The target is a nuclear transport factor 2 family protein from Jiangella.

Target sequence: MRQPEPVTVPDPATVDGGDPTAVAVAALTAAYSFDTAHDASSADAMDRAQTWLAAPYDSSAYDLDGLRQDVERDWERWSQHQAFASINGIEPHTTDVDTPDTATRAERRFYVRMTPIGRDAWNGPLVEHQWFAFLERASAGDPWRVVGLQTPLAHR

Starting nanobody, numbered sequentially along its chain: QVQLQESGGGLVQAGDSLRLSCAASGRISKLYSMGWFRQAPGKEREFVAASVVFSLYADSVKGRFTISRNNAKNTVYLQMNSLKPEDTAVYYCVAATIYVVNSDIQPGNFDYWGQGTQVTVSS

All structures and binding outcomes here come from computational prediction, and none has been measured experimentally.

Problem: The binder's Tyr99, in CDR3, rests on target Thr21, Val25, Ile90, Pro92 and Phe110, with a backbone hydrogen bond to Ile90. Its Asn102 hydrogen-bonds to target Pro6 and Thr8. What do Tyr99Arg and Asn102Ser do together?

Solution: They are predicted to impair binding severely, leaving no reliable binding geometry. Arginine probably suits the nonpolar patch poorly, and serine may be too short for the amide's bonds. The starting design remains the parent, the best so far, on which the next step builds.

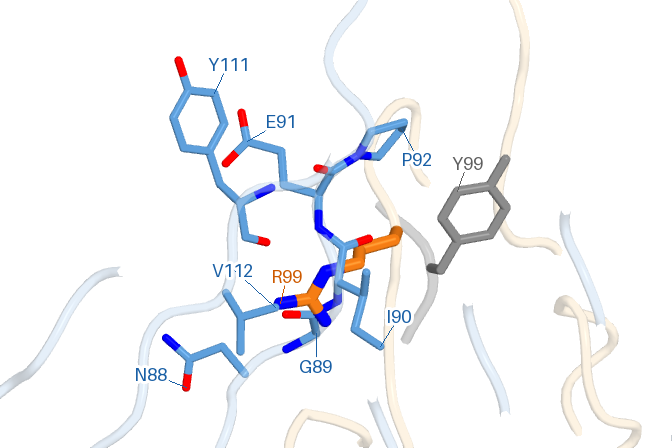
Tyr99Arg overlaid on the parent's pose near target Ile90 and Pro92, with the old side chain gray, the new one orange and target residues blue. In every panel, a dashed line is a polar contact in that particular model; a bond that most other predictions lack is treated as absent in the text.

Problem: The binder's Tyr32, in CDR1, lies against target Pro92, and its Ile98, in CDR3, against target Glu91. How do Tyr32Trp and Ile98Leu fare?

Solution: The pair is computed to be unfavorable and is dropped. The model cannot place this variant with confidence. A larger ring or different branching could disturb the fit along this target strand.

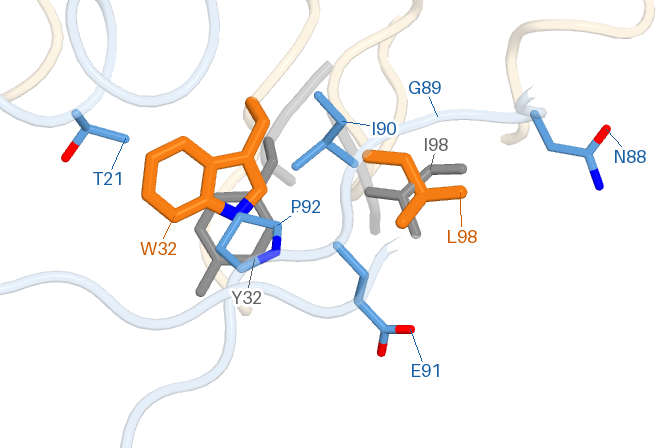
Tyr32Trp and Ile98Leu beside target Glu91 and Pro92.

Problem: In CDR2, the binder's Val53 meets target helix residues Thr21, Ala22 and Val25, while its Asn109, in CDR3, grazes target Asn88. What follows from Val53Tyr with Asn109His?

Solution: The mutations are predicted to impair binding, and the parent stays. The docking becomes uncertain. Tyrosine may be too bulky against the helix, though the histidine could also be responsible.

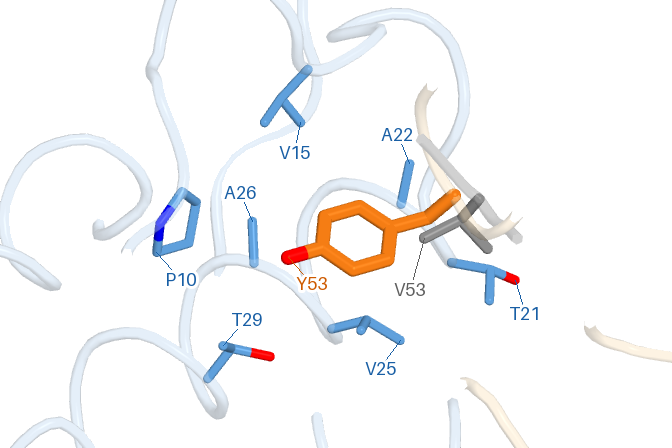
Val53Tyr near target Thr21, Ala22 and Val25.

Problem: The binder's Gln106, in CDR3, leans on target Arg2 and hydrogen-bonds to its backbone. What is the effect of Gln106Tyr?

Solution: This mutation is computed to be unfavorable and is discarded. No dependable arrangement emerges, perhaps because a rigid ring cannot reach the backbone as the flexible amide does.

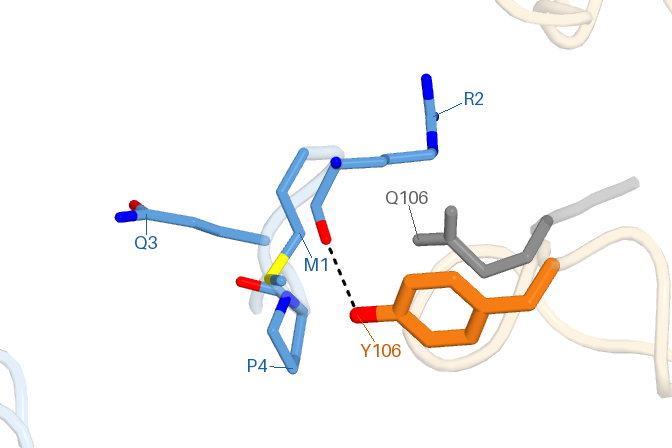
Gln106Tyr among target Met1, Arg2, Gln3 and Pro4.

Problem: The binder's Asp104, in CDR3, only brushes target Pro4, Ser86, Ile87 and Asn88. Does Asp104Asn matter?

Solution: It is predicted to improve binding greatly, and the variant becomes the parent. Asn104 settles against target Asn88, and the binder's Ser103 gains contact with target Ser86. A neutral amide probably sheds water more easily than a carboxylate, letting the loop approach this uncharged stretch.

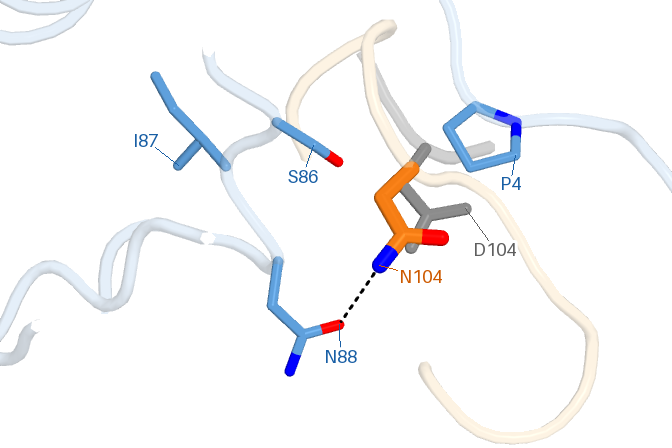
Asp104Asn beside target Pro4, Ser86, Ile87 and Asn88.

Problem: At the base of CDR3, the binder's Thr97 makes glancing contact with target Pro92. What does Thr97Arg bring?

Solution: The change is computed to be unfavorable, so threonine stays. Arginine hardly engages Pro92 either, and the binder's Asn104 loses its packing on target Asn88. That suggests an indirect effect on the loop's shape.

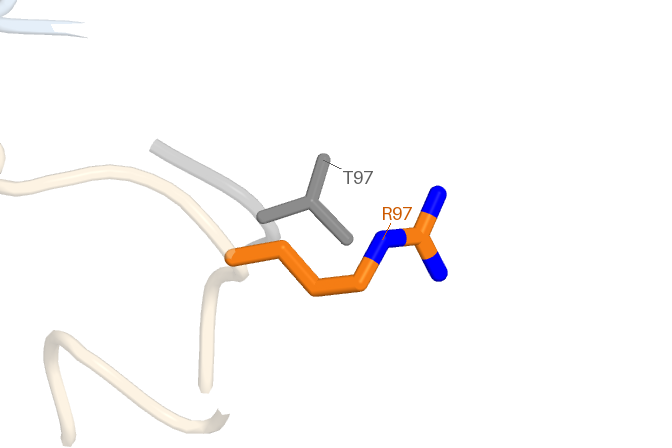
Thr97Arg, with no target residue near enough to draw.

Problem: In the current parent, Val53 sits against target Ala22 and Val25, and Gly108, in CDR3, has no lasting target contact. How does the nanobody respond to Val53Ile and Gly108Ser?

Solution: Together they are predicted to improve binding, and both carry forward. Ile53 touches the same helix residues, and Ser108 stays clear of the target. Isoleucine may fill the space better without tyrosine's bulk, or serine may stiffen the loop, but this step cannot separate the two.

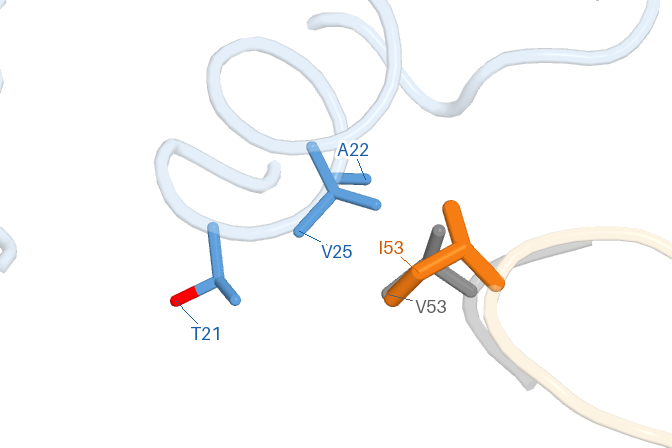
Val53Ile facing target Thr21, Ala22 and Val25.

Problem: The binder's Asn102 packs against target Val7 and Thr8, and hydrogen-bonds to the Pro6 and Thr8 backbone and the Thr8 side chain. What happens with Asn102Leu?

Solution: The mutation is computed to be strongly unfavorable and is rejected. The complex has no trustworthy geometry. Leucine is similar in size, but its side chain cannot hydrogen-bond, so the amide's polar grip is probably what matters.

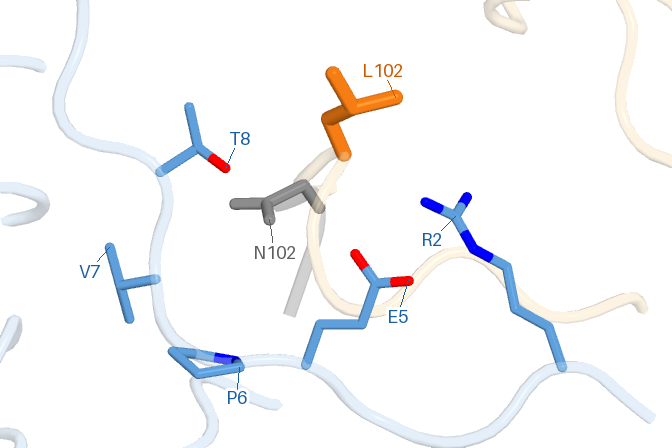
Asn102Leu beside target Pro6, Val7 and Thr8.

Problem: In the parent's CDR3, Ile105 and Gln106 now both just skim target Arg2. What comes of Ile105Pro and Gln106Arg?

Solution: They are predicted to impair binding heavily, and neither is kept. Arg106 hydrogen-bonds to the backbone of target Arg2 and Gln3, but Pro105 loses touch and the nanobody shifts. Its Val101 trades target Ile90 for Thr29, and its Asn102 leaves target Pro6 and Val7 for a bond to Ile87. The new bonds apparently do not repay the rearrangement.

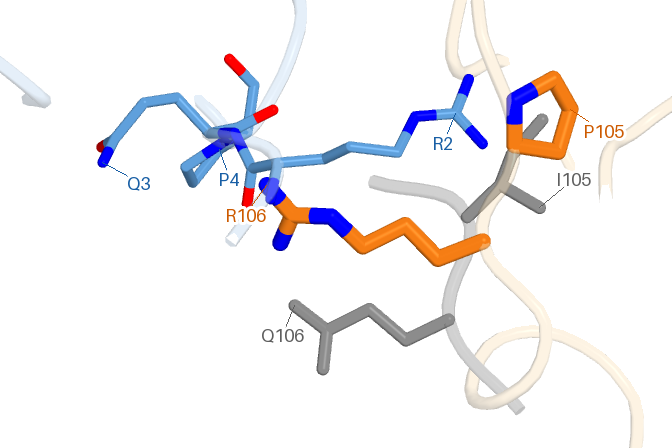
Ile105Pro and Gln106Arg near target Arg2, Gln3 and Pro4.

Problem: The binder's Leu56, in CDR2, makes no consistent target contact, and its Gln106 lightly touches target Arg2. What about Leu56Gln with Gln106Arg?

Solution: This combination is computed to be very unfavorable, and the parent is unchanged. The binder's placement is unresolved. Both Arg106 variants do badly, possibly through repulsion from target Arg2, although each carries another mutation.

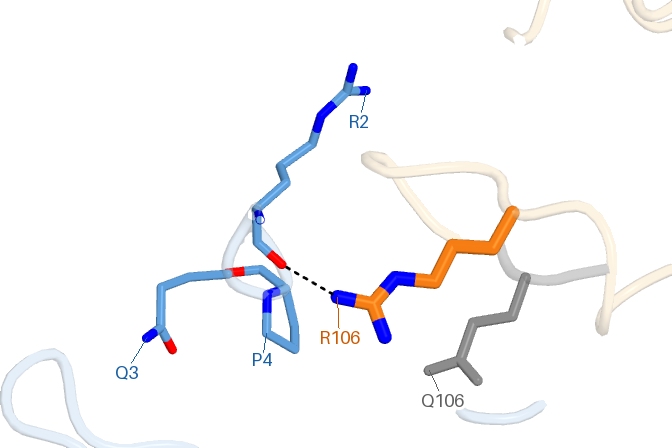
Gln106Arg near target Arg2, Gln3 and Pro4.

Problem: The binder's Ala58, in CDR2, has no regular contact with the target, whereas its Asn102 bonds to target Pro6 and Thr8. Where do Ala58Ile and Asn102His lead?

Solution: The pair is predicted to impair binding sharply and is set aside. No clear binding mode appears. Histidine can hydrogen-bond, but its ring probably cannot match the amide's geometry. The part played by Ile58 is unknown.

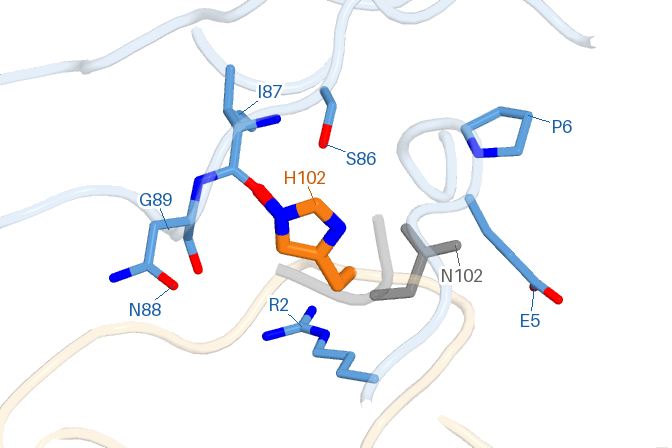
Asn102His near target Glu5, Pro6, Ile87 and Asn88.

Problem: The binder's Phe54, in CDR2, covers target Pro10, Val15 and Ala26, and its Asn102 holds target Pro6 through Thr8. How do Phe54Val and Asn102Tyr compare with the parent?

Solution: They are computed to be much less favorable and are abandoned. The docking is again unreliable. Given the other replacements at 102, tyrosine could account for the loss, so little is learned about Val54.

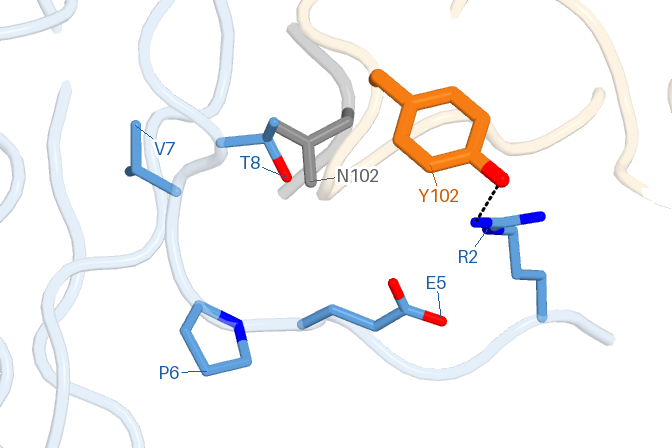
Asn102Tyr beside target Pro6, Val7 and Thr8.

Problem: The binder's Pro107, in CDR3, forms no stable target contact, while its Asn102 bonds to target Pro6 and Thr8. What results from Asn102Asp and Pro107Asp?

Solution: The mutations are predicted to impair binding greatly, so the parent stands. Asp102 keeps its bonds to target Thr8 and adds a backbone bond to Arg2, but loses Pro6 and Val7. The binder's Val101 picks up Val7, and Asp107 stays out of contact. Aspartate lacks the amide's hydrogen-bond donor, which may explain the lost Pro6 bond, and removing the proline may also loosen the loop.

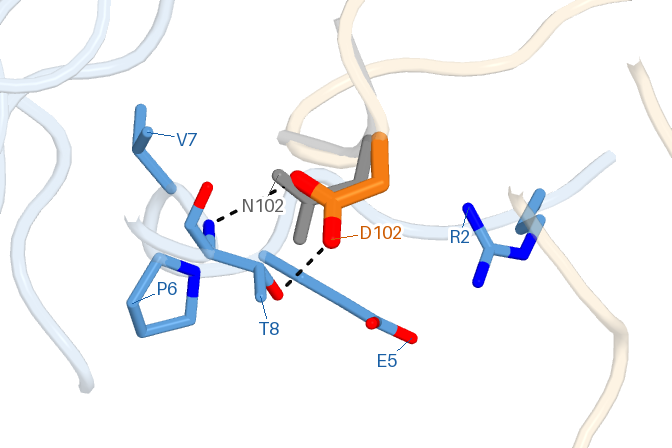
Asn102Asp near target Arg2, Pro6, Val7 and Thr8.

Problem: The binder's Ile105 only grazes target Arg2. What does Ile105Val change?

Solution: It is computed to be strongly unfavorable, and isoleucine is retained. Valine grazes Arg2 too, so the contacts do not explain the size of the loss.

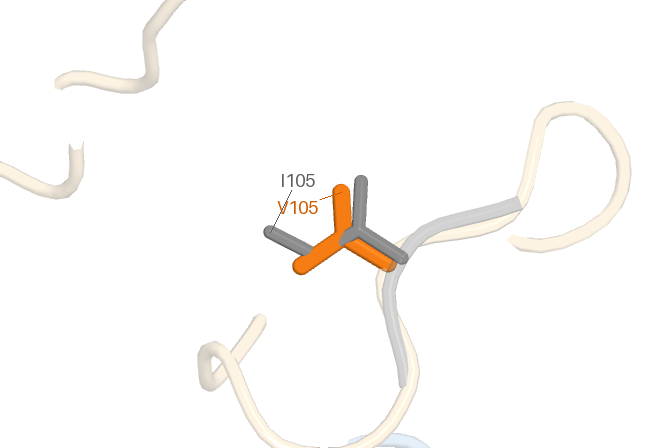
Ile105Val, with no target residue within drawing range.

Problem: The binder's Phe54 lies on target Pro10, Val15 and Ala26, and its Thr97 brushes target Pro92. What do Phe54Ser and Thr97Arg do in combination?

Solution: They are predicted to improve binding, giving a new parent. Ser54 lightly touches target Pro10 and Thr14, Arg97 still just brushes Pro92, and the binder's Ile53 gains Pro10 and Ala26. Removing the ring may make room for Ile53. Thr97Arg alone is computed to be unfavorable in an earlier parent, which points toward the serine without proving its role.

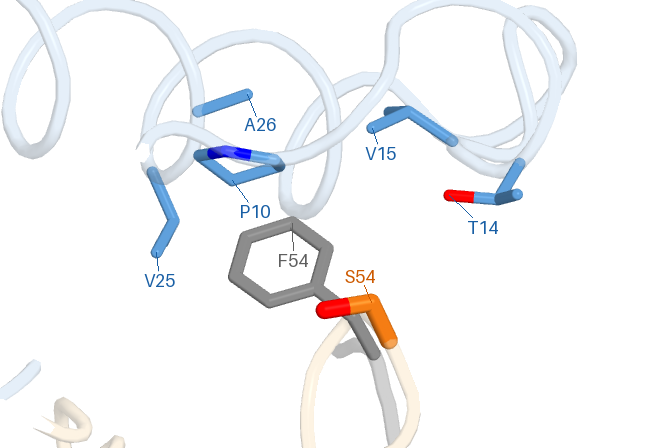
Phe54Ser near target Pro10, Thr14, Val15 and Ala26.

Problem: The binder's Ala58 now skims target Arg2, and its Arg97 skims target Pro92. What is the effect of Ala58Gly with Arg97Ser?

Solution: The pair is computed to be roughly neutral and is not adopted. Gly58 loses its slight contact, and Ser97 grazes target Glu91 and Pro92. Both positions seem peripheral, with no clear need for arginine at 97.

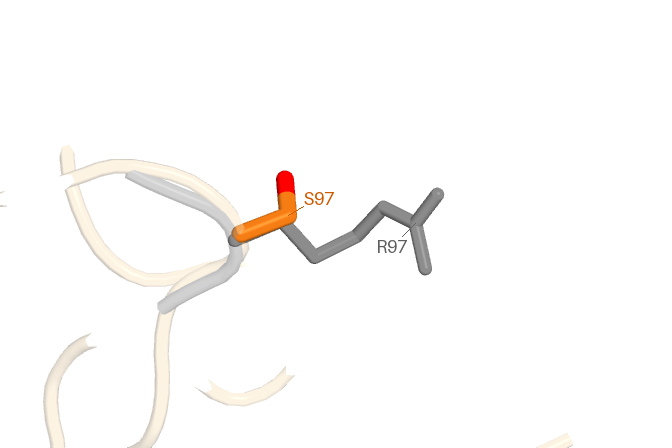
Arg97Ser, with no target residue close enough to show.

Problem: The binder's Tyr99 rests on target Thr21, Val25 and Pro92 and pairs with the Ile90 backbone. Its Ser103 nestles against target Val7 and Ser86, hydrogen-bonding to Glu5, Ser86 and Ile87. What follows from Tyr99Ile and Ser103Asp?

Solution: Both are dropped, as together they are predicted to impair binding severely. No convincing complex forms. Isoleucine may not span the ring's patch, and aspartate may crowd a charge into a tight polar site.

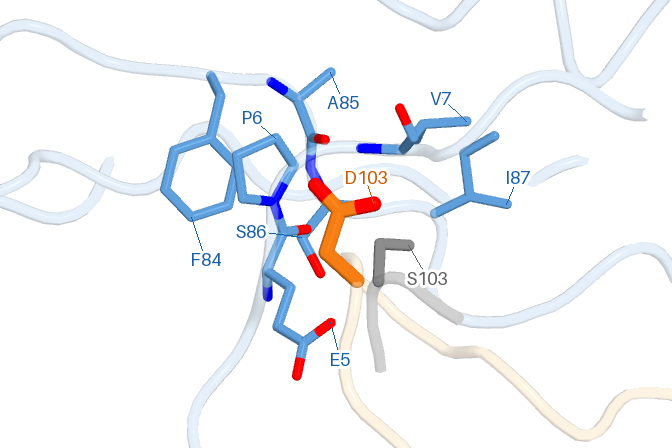
Ser103Asp overlaid on the parent's pose near target Glu5, Val7, Ser86 and Ile87.

The best design carries Val53Ile, Phe54Ser, Thr97Arg, Asp104Asn and Gly108Ser. It is predicted to bind far better than the start, with a confidently modelled interface.

Final sequence: QVQLQESGGGLVQAGDSLRLSCAASGRISKLYSMGWFRQAPGKEREFVAASVISSLYADSVKGRFTISRNNAKNTVYLQMNSLKPEDTAVYYCVAARIYVVNSNIQPSNFDYWGQGTQVTVSS

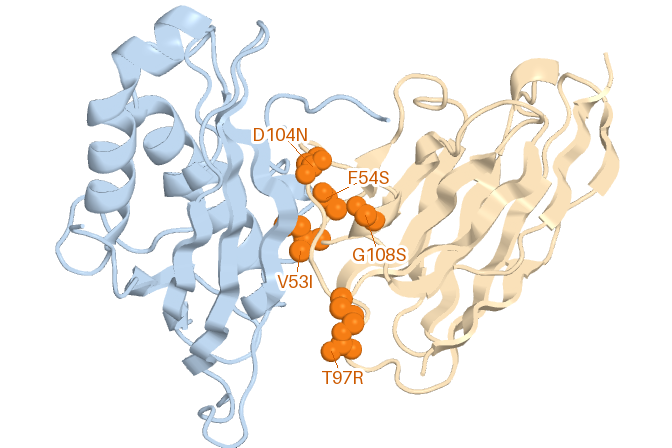
The final complex, with the target pale blue, the binder pale orange and side chains that differ from the start as orange spheres.

The predictions favor a binder whose CDR3 bridges the target's N-terminal loop and its Ser86 to Pro92 strand. In the binder, they favor an amide at 102 for target Pro6 and Thr8, a neutral Asn104 against target Asn88, and Ile105 and Gln106 beside target Arg2. Aromatic Tyr99 and small, polar Ser103 also appear central, though neither is changed alone. Against the target's helix, the preference seems to be a medium aliphatic residue at binder position 53 with a small neighbor at 54.

The predictions argue against replacing the binder's Asn102, shortening Ile105 or placing aspartate at 104 or tyrosine at 106. Less certainly, they also disfavor tyrosine at 53, arginine at 99 or 106, and aspartate at 103.